Designing a minibinder against a Flavobacteriaceae nucleotidyltransferase family protein

The site on this nucleotidyltransferase family protein from Flavobacteriaceae mixes a few hydrophobic side chains with glutamates, lysines and amides across helix and loop. A binder has to cover the nonpolar surface while leaving the polar groups either solvated or paired.

Target sequence: MKFKNQLFSIIKEQPEHIEILKTVRDLELNDCWIGAGFIRNAVWNSLHGIKNTEIDYDIDVVFYYPENINKSYEERLEKELLSKIPHVNWSAKNQARMHIKNGHKNYKDVFEAISHWPETATSIAIKIDKFDNLDLIAPYGLEDLFSLIIKPTPQFDASIVEQRIVEKNWLTKWQKLKYQKNGS

The starting minibinder, 65 residues long: QRILSKEENKPILLRIFEVLWGWSAEYIRKQAMVYQKQNRANEDDVLAVYDAWIPKRDAEMAAAQ

All structures and effects on binding described here come from computational prediction, with none measured in a laboratory. Substitutions are always in the binder, and each trial is made on the running best.

Trial 1 is W53F, and the predicted outcome is a large loss of affinity. Neither ring makes steady contact with the target from this position in helix 3. Tryptophan may support the binder's own fold, but the interface contacts do not explain the loss. The starting design stays.

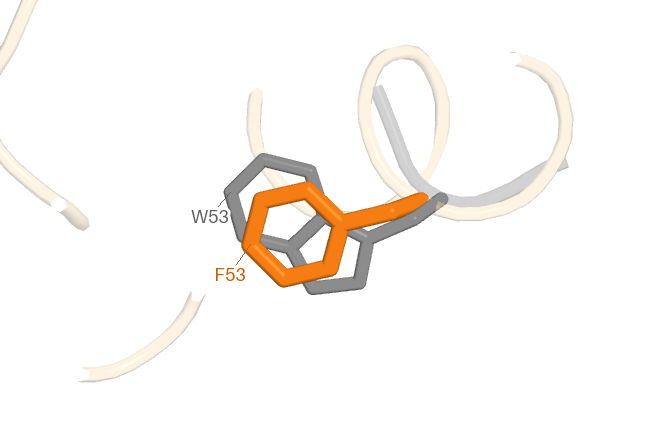
W53F, with the old side chain gray and the new one orange; target residues, blue in close-ups, are too distant to appear here. The close-ups each come from a single predicted structure, whose polar contacts are dashed; only those that persist from model to model count as bonds in the text.

If W21R is made, as in trial 2, binding is predicted to be better. This helix 1 position has no lasting target contact before or after. Arginine may suit a solvent-facing spot better than tryptophan, though the contacts offer no explanation. W21R is carried forward.

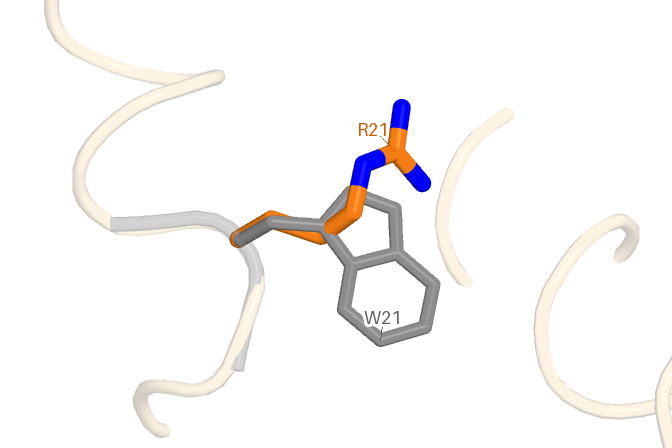
W21R, with no target residue near enough to draw.

Carrying I12L/R15M, the binder of trial 3 is expected to be weaker than the running best. In helix 1, leucine keeps isoleucine's contacts with target T172 and Q175 but loses L171. Methionine still lies against L171, yet cannot replace arginine's hydrogen bonds to the target backbone at Q175 and L177. Binder Q38 and N39 also lose hydrogen bonds. Either substitution could be responsible, and neither is kept.

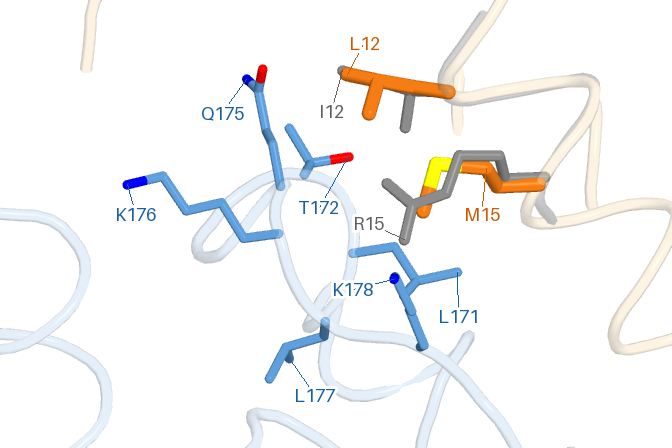
I12L/R15M beside target L171, T172, Q175 and L177.

Against the running best, V34I in trial 4 is predicted to leave binding about unchanged. Neither side chain steadily engages the target from helix 2. Binder I16 gains contact with target L171, while binder Q38 and N39 lose their links to target E167 and N169, so the changes may offset each other. Valine stays.

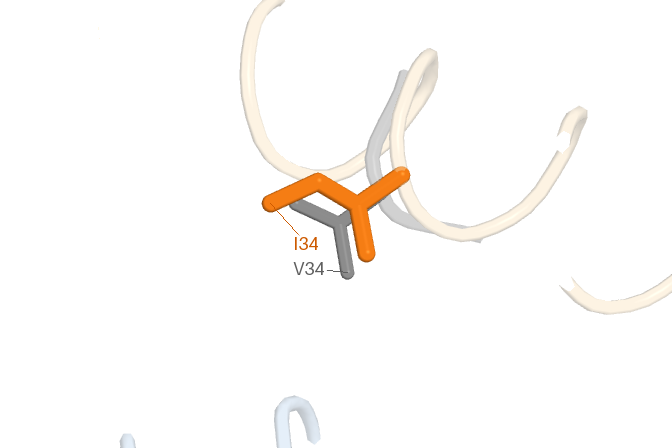
V34I, with no target residue within drawing range.

Trial 5 is S5T/W23L, for which the predicted outcome is a gain of affinity. Both positions lie in loops, and position 5 holds no steady target contact with either residue. W23 rests on target S159 and Q163 and hydrogen-bonds to E162, whereas leucine only grazes S159 and E162. Target V166 loses binder I16 but gains packing from V34 and a backbone hydrogen bond from Q38. Shedding the bulky ring may let helix 2 settle closer, although this trial alone cannot separate the substitutions. Both are carried forward.

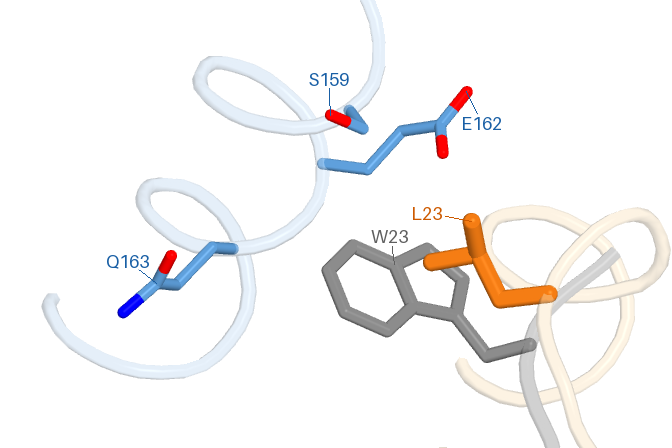
W23L beside target S159, E162 and Q163.

If R15Y is made, in trial 6, modelled binding is far poorer. Tyrosine retains the contact with target L171, reaches K178 and hydrogen-bonds to the backbone of Y179, but the bonds to the Q175 and L177 backbone disappear. Arginine's flexible chain and multiple donors probably fit this loop's carbonyls in a way a rigid phenol cannot. R15 stays.

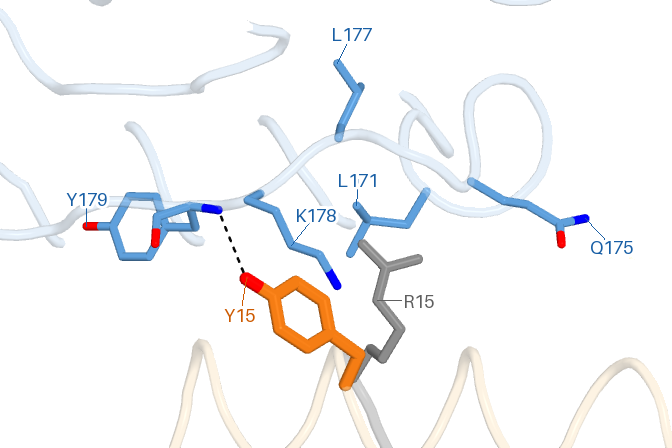
R15Y beside target L171, Q175, L177, K178 and Y179.

Carrying L4H/Q38N, the binder of trial 7 is expected to bind much like the running best. Loop position 4 only brushes target T172 with either residue. In helix 2, asparagine reproduces glutamine's hydrogen bonds to the target backbone at V166 and E167 and its packing against N169, suggesting that either amide can serve. The pair is not adopted.

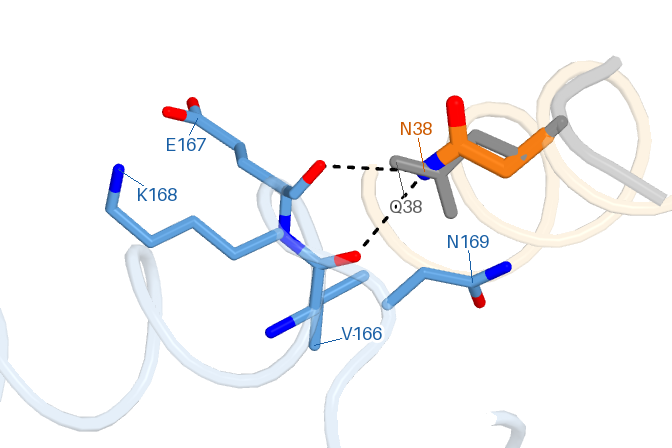
Q38N beside target V166, E167, K168 and N169.

Against the running best, Q31E in trial 8 is predicted to give a poorer binder. This helix 2 residue still sits against target V166, but now places a negative charge near target E167. Repulsion is a likely cause, and V166 also trades its contact with binder V34 for one with I16. The substitution is dropped.

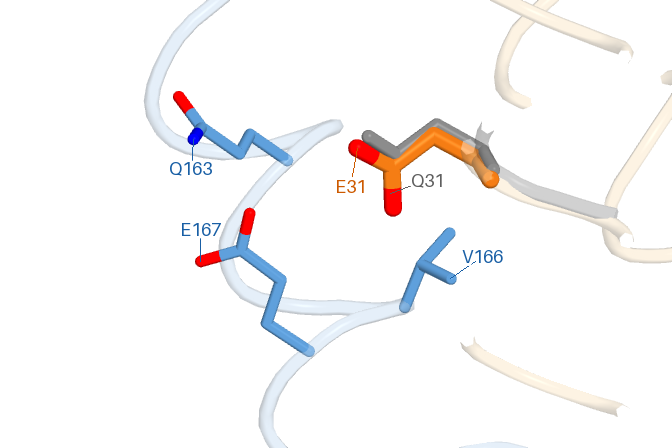
Q31E beside target Q163, V166 and E167.

Trial 9 is Y35S, and the prediction is a large loss of affinity. The helix 2 tyrosine only skims target N169 and T172, and serine makes no steady contact. Elsewhere, binder I12 leaves target L171 and binder V34 leaves target V166, although binder N39 gains a hydrogen bond to target T172. The ring may brace the surrounding interface more than its light contacts suggest. Y35 stays.

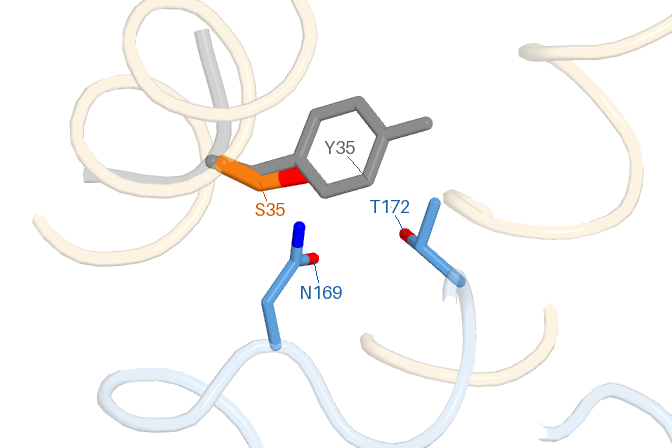
Y35S beside target N169 and T172.

If Y35L/Q38F is made, in trial 10, binding is predicted to be far poorer. The complex cannot be modelled with confidence, so the new contacts are unknown. Phenylalanine cannot form glutamine's hydrogen bonds to the target backbone, and the ring at position 35 is gone again, but the blame cannot be apportioned. Neither is kept.

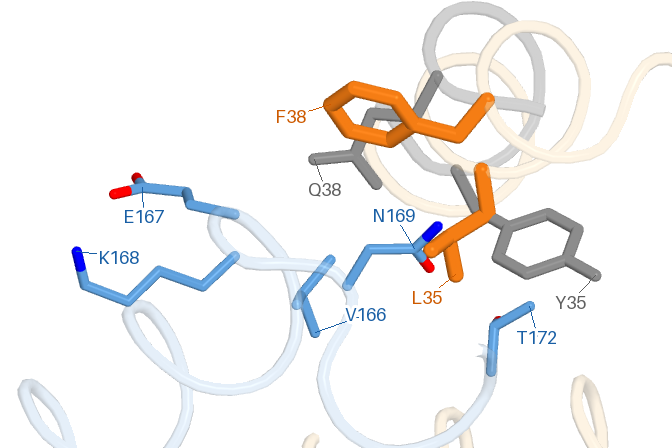
Y35L/Q38F with target V166, E167, K168, N169 and T172.

Carrying I12Y, the binder of trial 11 is expected to be far weaker than the running best. Isoleucine spans target L171, T172 and Q175, while tyrosine meets only Q175, adding a hydrogen bond there. Helix 1 gains other contacts, but binder V34 loses target V166 and binder Q38 loses its bonds to the target backbone. The larger residue may tilt helix 2 away. I12 stays.

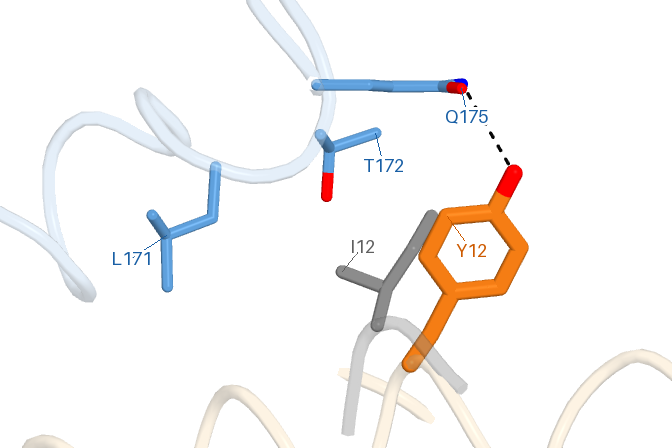
I12Y beside target L171, T172 and Q175.

Against the running best, I12F in trial 12 is predicted to leave a poorer binder. Phenylalanine holds target T172 and Q175 but loses L171, and the surrounding contacts shift just as with tyrosine. That points to ring bulk as the shared problem, with the retained T172 contact perhaps softening the loss. Isoleucine is again retained.

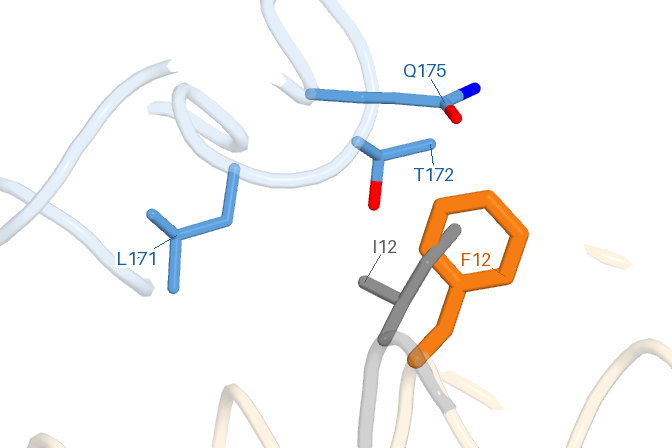
I12F beside target L171, T172 and Q175.

Trial 13 is L23W, and the predicted outcome is a loss of affinity. Tryptophan recovers its contacts with target S159, E162 and Q163, while binder V34 and Q38 give up theirs with target V166. Because binder T5 remains, this reversal isolates position 23 and shows that leucine itself helps, plausibly through the seating of helix 2. L23 stays.

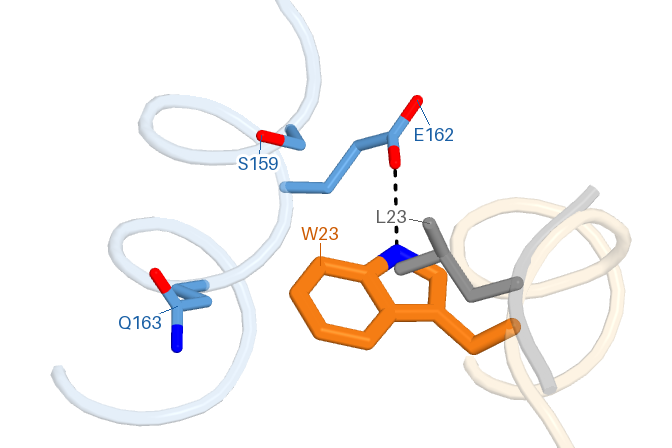
L23W beside target S159, E162 and Q163.

If Q31L is made, in trial 14, computed binding is better. Leucine keeps glutamine's contact with target V166 and adds Q163. Binder Y27 gains a hydrogen bond to Q163, and binder I16 and Q38 gain packing against target L171 and E167, respectively. An uncharged, nonpolar side chain probably covers V166 better than glutamine and avoids glutamate's repulsion. Q31L is carried forward.

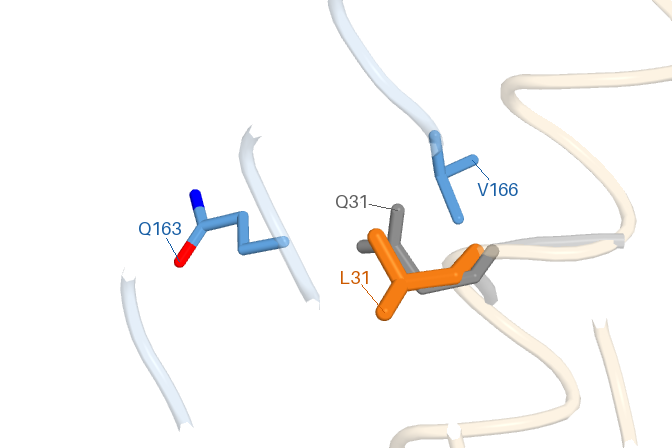
Q31L beside target Q163 and V166.

Carrying V19T, the binder of trial 15 is expected to be comparable to the running best. Valine in helix 1 lies against target E162 and Y179, whereas the more polar threonine meets L171. Binder L20 and L23 take over Y179 and E162, but binder I12 loses target L171 and Q175, and binder R15 loses its bond to target L177. These exchanges appear to balance, and valine stays.

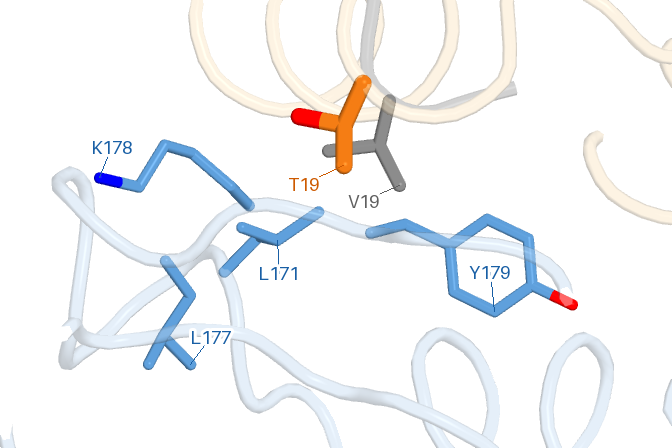
V19T, with the old binder laid onto the new pose, beside target L171, L177, K178 and Y179.

The best design overall comes from trial 14 and carries S5T/W21R/W23L/Q31L. It is predicted to bind far better than the start, with a confidently modelled interface.

Final sequence: QRILTKEENKPILLRIFEVLRGLSAEYIRKLAMVYQKQNRANEDDVLAVYDAWIPKRDAEMAAAQ

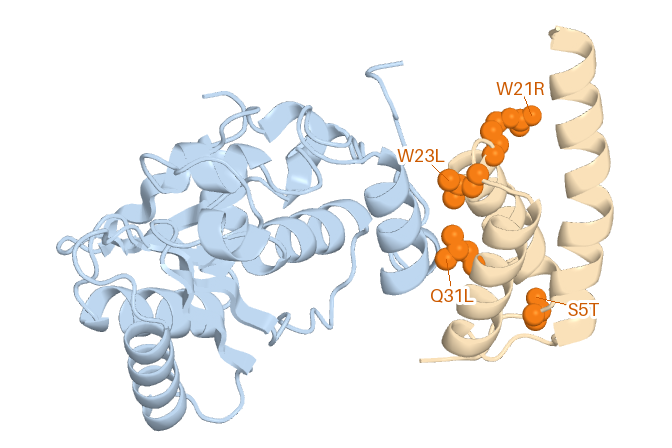
The final complex, with the target pale blue, the binder pale orange and side chains that differ from the start as orange spheres.

The predictions favor aliphatic cover for target V166 and L171, supplied by binder L20, L31 and V34 on the former and I12 and I16 on the latter. Around this core they favor arginine at binder position 15 to bond with the target's loop backbone, and accept either amide at 38 and valine or threonine at 19. Binder Y27 and N39 add hydrogen bonds to target Q163 and N169, though neither position is varied.

At binder positions with little or no target contact, the predictions prefer arginine at 21 and leucine at 23 over tryptophan, and favor keeping Y35 and W53. They disfavor aromatic rings at 12, tyrosine at 15 and a negative charge at 31 beside target E167.